The target is an ATPase/permease component from Paenibacillus.

Target sequence: MNYRKHRRQIEKTYEDKATISRYGKVKKPNGETKNELAPVYVDQSCRISQKALAVNGQREAQNEISYETKLFIAPELVIMQGDTVEVTRGHTKTTYKAGEPFPYPTHQEVILQKKDKA

Starting minibinder: NLYKLLKENFPKVIAGHHILWSILLLKMDGGDAPTPEEAYQKVLKALGGDPNLADAFLDKFLDDLEEIGMSEDVVAFTREVAEIARRRAEEANQ

Structure prediction before any mutation:
């Protein structure tokens, strides 16, 4: 089944860029092997959307973000739960952690959680 | 949950996805596109005639179109199909 025309219409809405990174073992110039976060896909065309989930989350959990953030992106990219996803829209750059993808032939949808630094 | 129901029926969901996008493309090209009722019937058939699955499918499909930022005429047509699906599911559950 050829979904090229369907995919083209969806991709016209993609105004964002995503860089996807994953932890892996990296051999350093000094011979050490370290587990480092490294990009596996860079500047991929995508779209991010956000939906408010909570009505009364303010002040109770000051750092809680009650949003469902969803990524729409090319279906052939291999995105794994736990990947770091850095999304750029214009001059704004936000970092997320990927959930499990929901695949279609024309795109995949990935729920994103804002990365926590605590 | 909506994701669970759709995942359990994924081959049919893929067929419905293809059929509905083909209808939307025909409409966008100014062709002789099906009416919302005709579109509902085509989607329902692809989903195995299950009105509850059709309602879940169209609810998610419409939500995705809005989130992706598709044009208002595409969204409005899809909303009409989704409203039909909702009514048929309610009738089936009585």
């Amino acid at each position: 089944m050829n979904y090229r025309k369907h995919r083209r219409q969806i991709e016209k809405t993609y105004e964002d860029k995503a860089t996807i990174s994953r932890y892996g073992k990296v051999k350093k110039p000094n011979g050490e092997t370290k587990n480092e976060l490294a990009p596996v896909y860079v500047d991929q065309s995508c779209r991010i959307s956000q939906k408010a989930l909570a009505v009364n989350g303010q002040r109770e959990a000051q750092n809680e973000i009650s949003y469902e953030t969803k990524l729409f992106i090319a279906p052939e990219l291999v995105i794994m739960q736990g990947d770091t996803v850095e999304v750029t829209r214009g001059h704004t750059k936000t970092t997320y952690k990927a959930g499990e993808p929901f695949p279609y032939p024309t795109h995949q949808e990935v729920i994103l959680q804002k990365k926590d630094k605590a | 949950n909506l994701y669970k129901l759709l995942k359990e029926n994924f081959p049919k969901v893929i067929a419905g996805h293809h059929i509905l996008w083909s209808i939307l493309l025909l409409k966008m090209d100014g062709g002789d596109a099906p009416t919302p009722e005709e579109a509902y019937q085509k989607v329902l058939k692809a989903l195995g005639g299950d009105p509850n699955l059709a309602d879940a499918f169209l609810d998610k499909f419409l939500d995705d179109l809005e989130e992706i930022g598709m044009s208002e005429d595409v969204v409005a047509f899809t909303r009409e199909v989704a409203e039909i699906a909702r009514r048929r599911a309610e009738e089936a559950n009585q």

All structures and binding effects described here are computed predictions, not laboratory measurements.

## Candidate 1: K60N + E67D

Binder K60 touches target F102, hydrogen-bonds to Y104 and pairs with E109. Binder E67 forms salt bridges with target K51 and K70 and also contacts R47, S49 and F72. Predicted affinity is much lower, so the starting design stays. No reliable complex emerges, but the shorter side chains may fall short of their partners, and asparagine lacks lysine's charge.

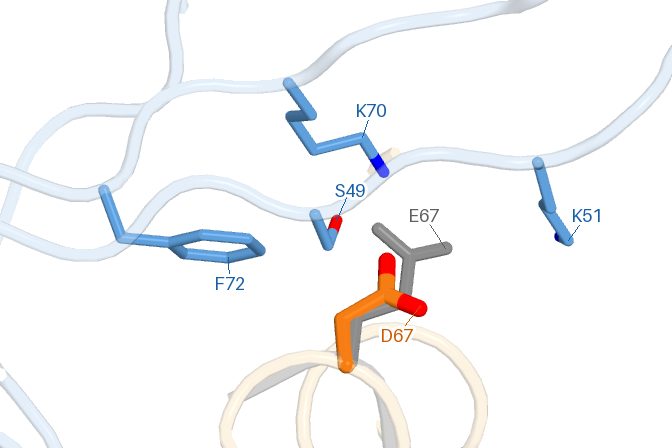
E67D overlaid on the earlier pose, with the old side chain gray, the new one orange and target S49, K51, K70 and F72 blue. The close-ups each come from a single predicted structure, whose polar contacts are dashed; the text counts only contacts that most of the models share.

## Candidate 2: V13R + M28V

Binder V13 grazes target Y104, while binder M28 rests against target Q9. The candidate comes out behind in the prediction. Arginine reaches target F102, Y104 and the P103 backbone, but valine nearly loses Q9, and binder K60 and E67 give up bonds to target Y104 and K51. These losses probably outweigh the additions.

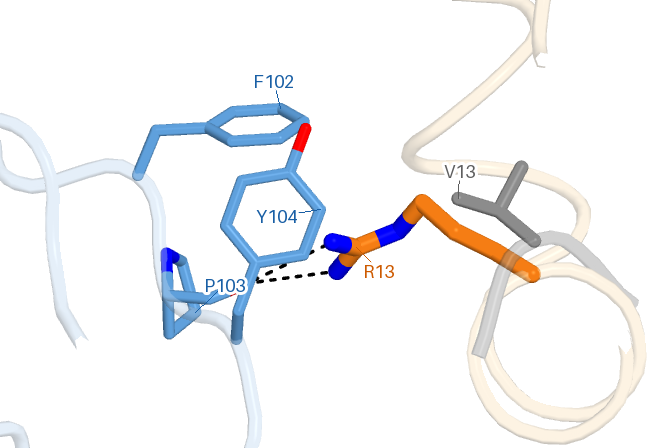
V13R beside target F102, P103 and Y104.

## Candidate 3: L25E + I68F

Binder L25, in helix 1, lies against target K5 and H6. Binder I68, in helix 3, meets target I10, T13 and F72. The result is a predicted gain, and both swaps are kept. Glutamate hydrogen-bonds to the side chain and backbone of target H6, and phenylalanine extends the packing to H107. Binder H18 also gains a bond to target H6, and binder D29 pairs with target K5. Better polar matching, fuller packing or both could be responsible.

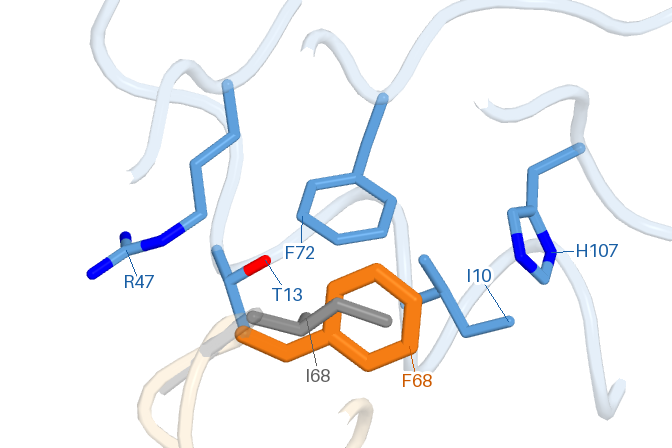
I68F among target I10, T13, R47, F72 and H107.

## Candidate 4: H18L + M70Q

Binder H18 touches target M1 and Y3 and hydrogen-bonds to H6, whereas M70, in a binder loop, only brushes target Q9 and T13. The pair is predicted to be very damaging and yields no dependable structure. Leucine's side chain cannot hydrogen-bond, making H18L the likelier cause, although it is not tested alone.

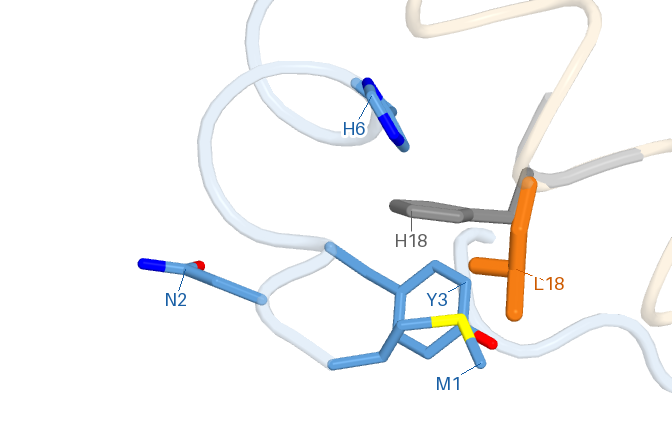
H18L overlaid on the earlier pose, near target M1, N2, Y3 and H6.

## Candidate 5: F10H + F68M

Binder F10 sits against target F102 and P103, and binder F68 against target I10, T13, F72 and H107. Predicted affinity is higher, making this the best design so far. Histidine preserves the ring's contacts and adds a hydrogen bond to the target P103 backbone. Methionine loses target T13 but keeps the other packing, and binder K60 regains its bond to target Y104. The added hydrogen bonding plausibly helps, though neither swap can take sole credit.

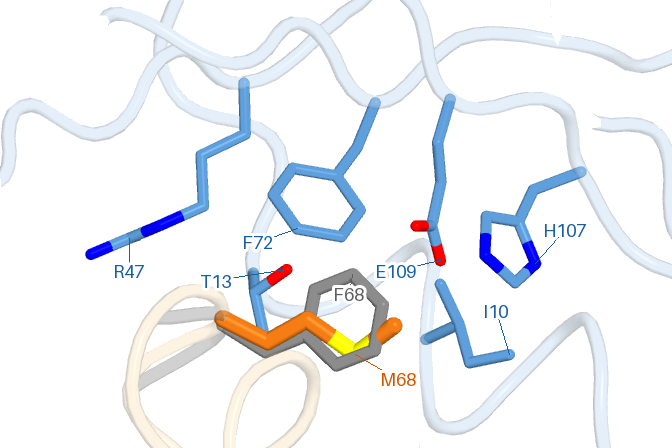
F68M with target I10, T13, F72 and H107.

## Candidate 6: E25L + K60L

Binder E25 hydrogen-bonds to target H6, and binder K60 bonds to target Y104 and E109. A large predicted loss follows, and the binder cannot be placed with confidence. Leucine can reproduce none of these side-chain bonds, which suggests that hydrophobic bulk is a poor substitute at one or both sites.

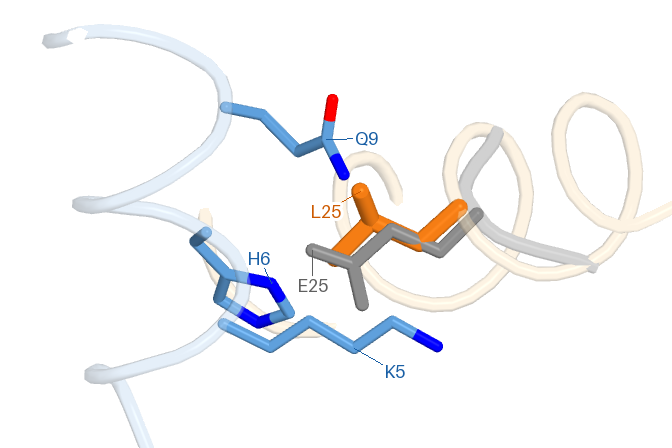
E25L overlaid on the earlier pose, beside target K5, H6 and Q9.

## Candidate 7: H18S + M68F

Binder H18 contacts target M1, Y3 and H6, while binder M68 nestles against target I10, F72 and H107. This candidate falls far behind in the prediction, with no trustworthy binding arrangement. Since phenylalanine at 68 is part of an earlier gain, suspicion falls on serine, which may be too small to replace the histidine ring.

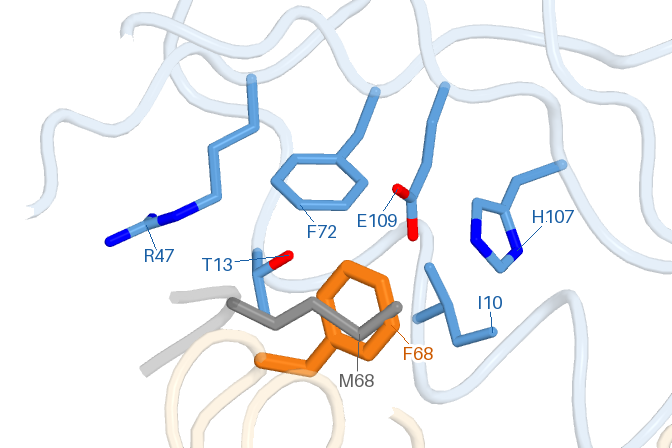
M68F near target I10, T13, F72 and H107.

## Candidate 8: L6M + E67N

Binder L6 touches target F102. Binder E67 lies along target S49 and F72 and forms a salt bridge with K70. Predicted affinity is lower. Methionine keeps the contact with target F102, and asparagine keeps S49 and F72 but loses K70. Removing a negative charge beside that lysine is the likely cost.

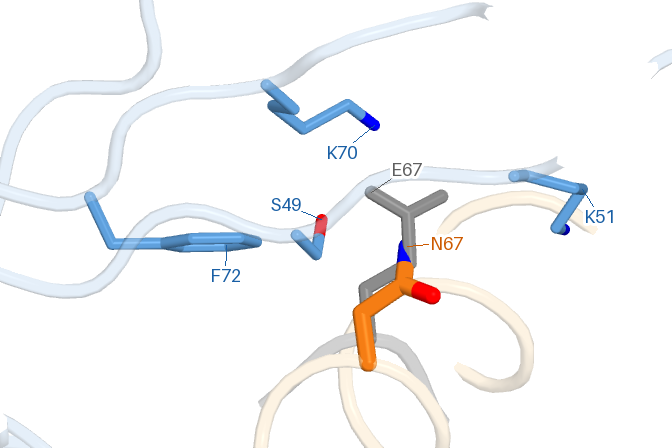
E67N beside target S49, K51, K70 and F72.

## Candidate 9: D29E + D64G

Binder D29 pairs with target K5, while binder D64 pairs with target K70 and touches F72. The swaps are predicted to be strongly damaging. Glutamate preserves the bridge to target K5, but glycine loses K70 and most contact with F72, and binder H18 no longer bonds to target H6. Glycine seems the greater liability, as its flexibility may also weaken helix 3.

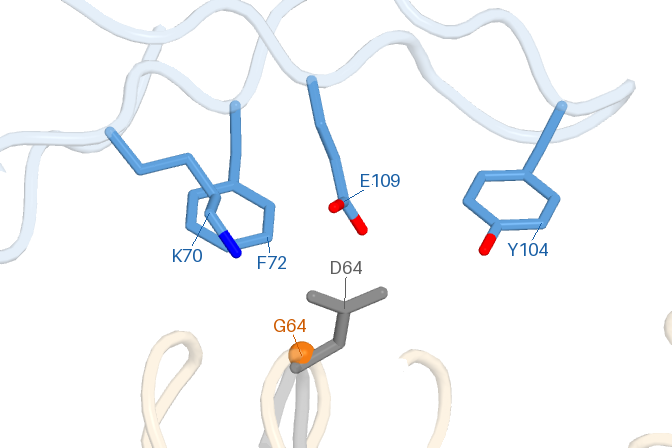
D64G near target K70, F72, Y104 and E109.

## Candidate 10: H17I + H18S

These neighbors in binder helix 1 face different patches: H17 meets target Y104 and T106, and H18 meets target M1, Y3 and H6. The predicted loss is large, and the bound geometry is uncertain. Losing the ring at 18 would fit the earlier results, although isoleucine at 17 may contribute.

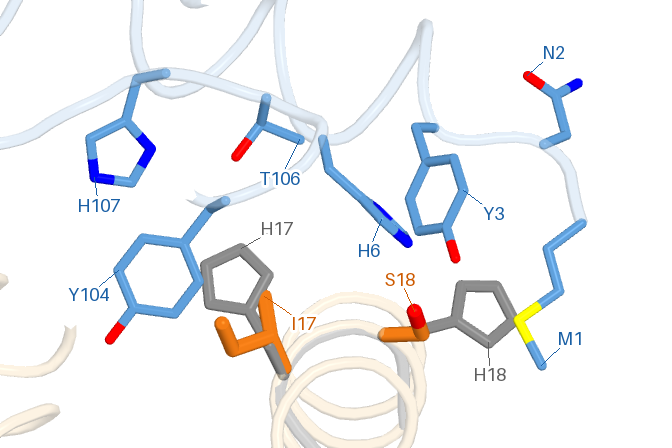
H17I + H18S overlaid on the earlier pose, with target M1, Y3, H6, Y104 and T106.

## Candidate 11: E25K + D29S

Binder E25 hydrogen-bonds to target H6, and both it and binder D29 contact target K5. Predicted affinity drops sharply. Lysine still touches target K5 and H6 but makes no hydrogen bonds to them, serine has no lasting contact, and binder H18 loses its bond to target H6. Turning an acidic patch positive probably suits the nearby target lysine poorly.

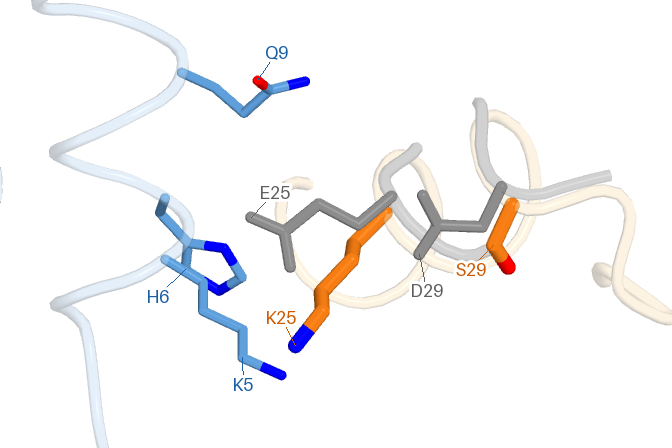
E25K + D29S facing target K5, H6 and Q9.

## Candidate 12: K7H + H17F

Binder K7 pairs with target E100 and leans on F102, while binder H17 touches target Y104 and T106. The prediction puts this candidate behind. Histidine at 7 retains target F102 but loses the salt bridge, and phenylalanine adds contact with target H107. The extra packing may not repay the missing charge pair.

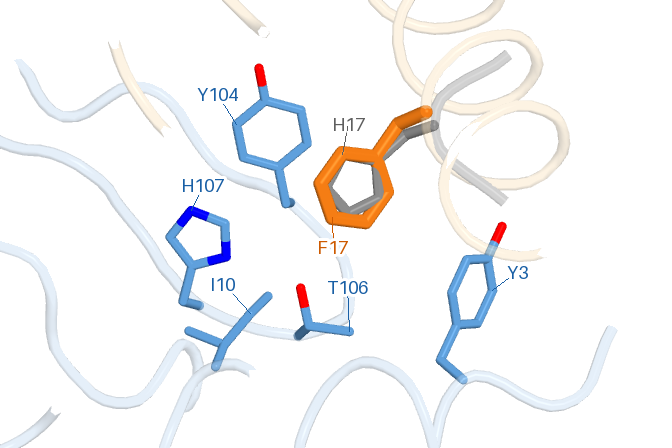
H17F among target Y3, I10, Y104, T106 and H107.

## Candidate 13: V13T + D64K

Binder V13 now touches target F102. Binder D64 pairs with target K70 but also sits near the like-charged E109. The candidate comes out far behind in the prediction. Lysine bridges to target E109 in place of K70, threonine makes only glancing contact, and binder K60 loses its bond to target Y104. The new lysine may crowd positive charge around target K70.

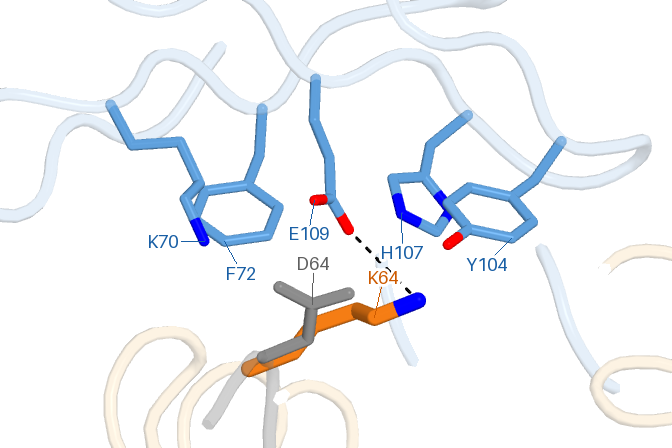
D64K with target K70, F72, Y104, H107 and E109.

## Candidate 14: G31E + M68L

G31, in a binder loop, has no persistent target contact, while binder M68 touches target I10, F72 and H107. The pair is predicted to be advantageous and is carried forward. Leucine keeps target I10 and F72 and trades H107 for T13, while glutamate finds no stable partner. Leucine may fit this patch better, but the contacts cannot reveal what G31E contributes.

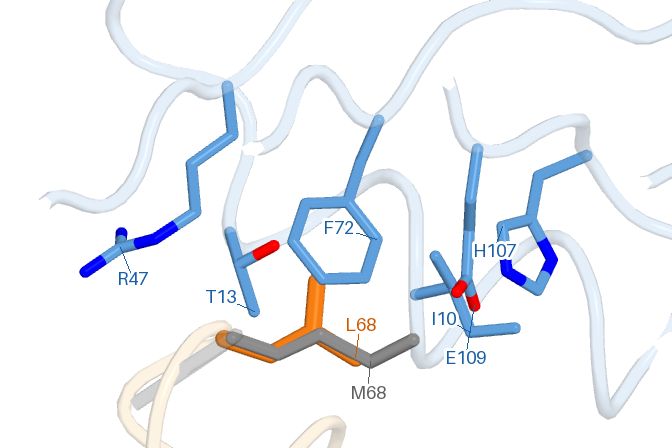
M68L among target I10, T13, F72 and H107.

## Candidate 15: H18S + L68F

Binder H18 touches target M1 and Y3 and bonds to H6. Binder L68 meets target I10, T13 and F72, with a backbone hydrogen bond to R47. Predicted affinity is far lower. Serine bonds to target Y3 instead of H6, and phenylalanine gains H107 but loses T13 and R47. Binder E25 also loses its bond to the target H6 backbone, suggesting a disturbed network around that histidine.

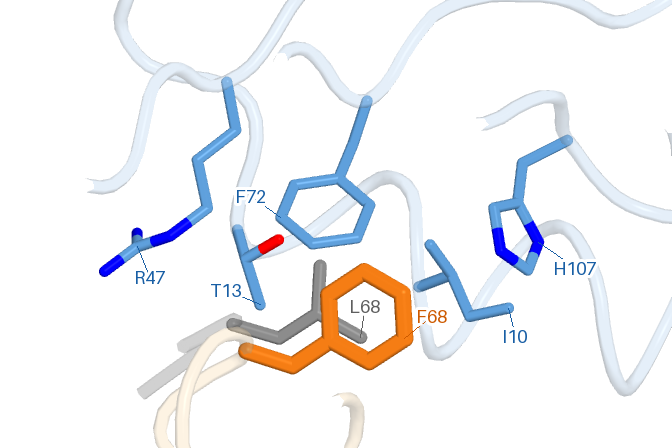
L68F beside target I10, T13, R47, F72 and H107.

## Candidate 16: M28F + L68V

Binder M28 rests on target Q9, and binder L68 on target I10, T13 and F72. The swaps bring a large predicted loss. Phenylalanine loses target Q9, valine keeps its packing partners but shifts the backbone bond from target R47 to T13, and binder W21 loses target I10. Looser packing and valine's weaker helix preference could both matter.

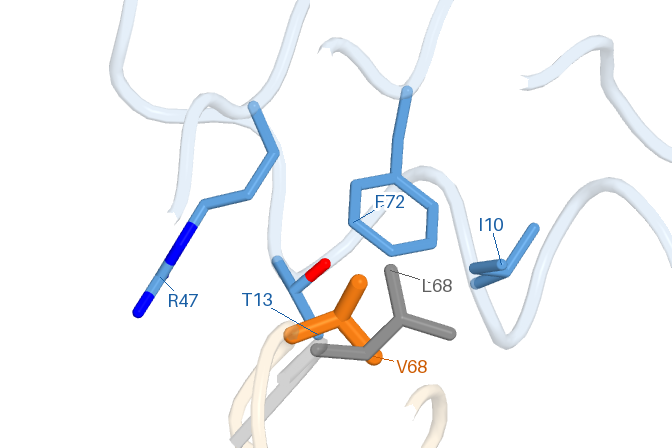
L68V near target I10, T13, R47 and F72.

## Candidate 17: E25M + K60R

Binder E25 bonds to target H6, and binder K60 engages target F102, Y104 and E109. The combination is predicted to be highly damaging, leaving no reliable structure to inspect. Methionine lacks glutamate's carboxylate, and arginine, though still positive, may not fit where lysine does. Their effects cannot be separated.

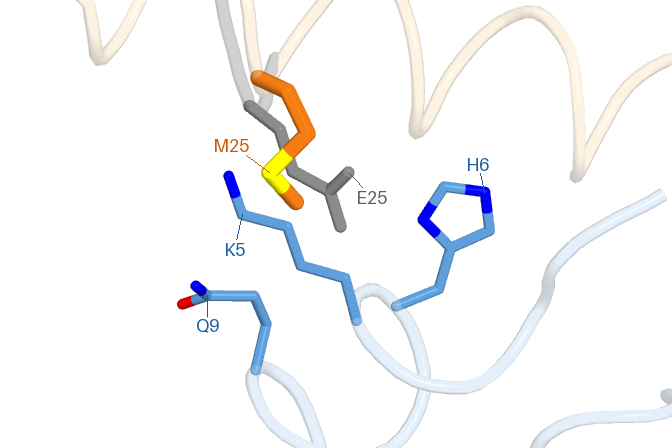
E25M overlaid on the earlier pose, near target K5, H6 and Q9.

## What the predictions favor

The best design overall is candidate 14, which carries F10H + L25E + G31E + I68L and comes out far ahead of the start in the prediction.

Final sequence: NLYKLLKENHPKVIAGHHILWSILELKMDGEDAPTPEEAYQKVLKALGGDPNLADAFLDKFLDDLEELGMSEDVVAFTREVAEIARRRAEEANQ

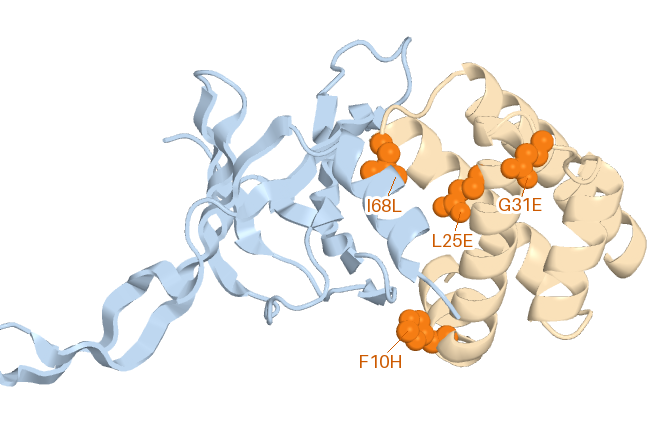
The final complex, with the target pale blue, the binder pale orange and side chains that differ from the start as orange spheres.

In binder helix 1, the predictions favor histidine at 18 and glutamate at 25 to hydrogen-bond with target H6, and an acid at 29 for target K5. Binder W21 and M28 pack along the same target helix. Against the target stretch from E100 to T106, the favored design offers lysine at 7, a ring able to hydrogen-bond at 10, and histidine at 17.

In helix 3, they favor lysine at 60 for target Y104 and E109, and acids at 64 and 67 for target K70. Position 68 takes a hydrophobic side chain against target I10 and F72, with leucine in the best combination.

Because the swaps come in pairs, these individual preferences remain inferences. The predictions argue against replacing binder H18 or K60, removing or reversing the interface's negative charges, and putting valine or phenylalanine at 28. A new contact is no assurance of a predicted gain when established polar bonds are lost along with it.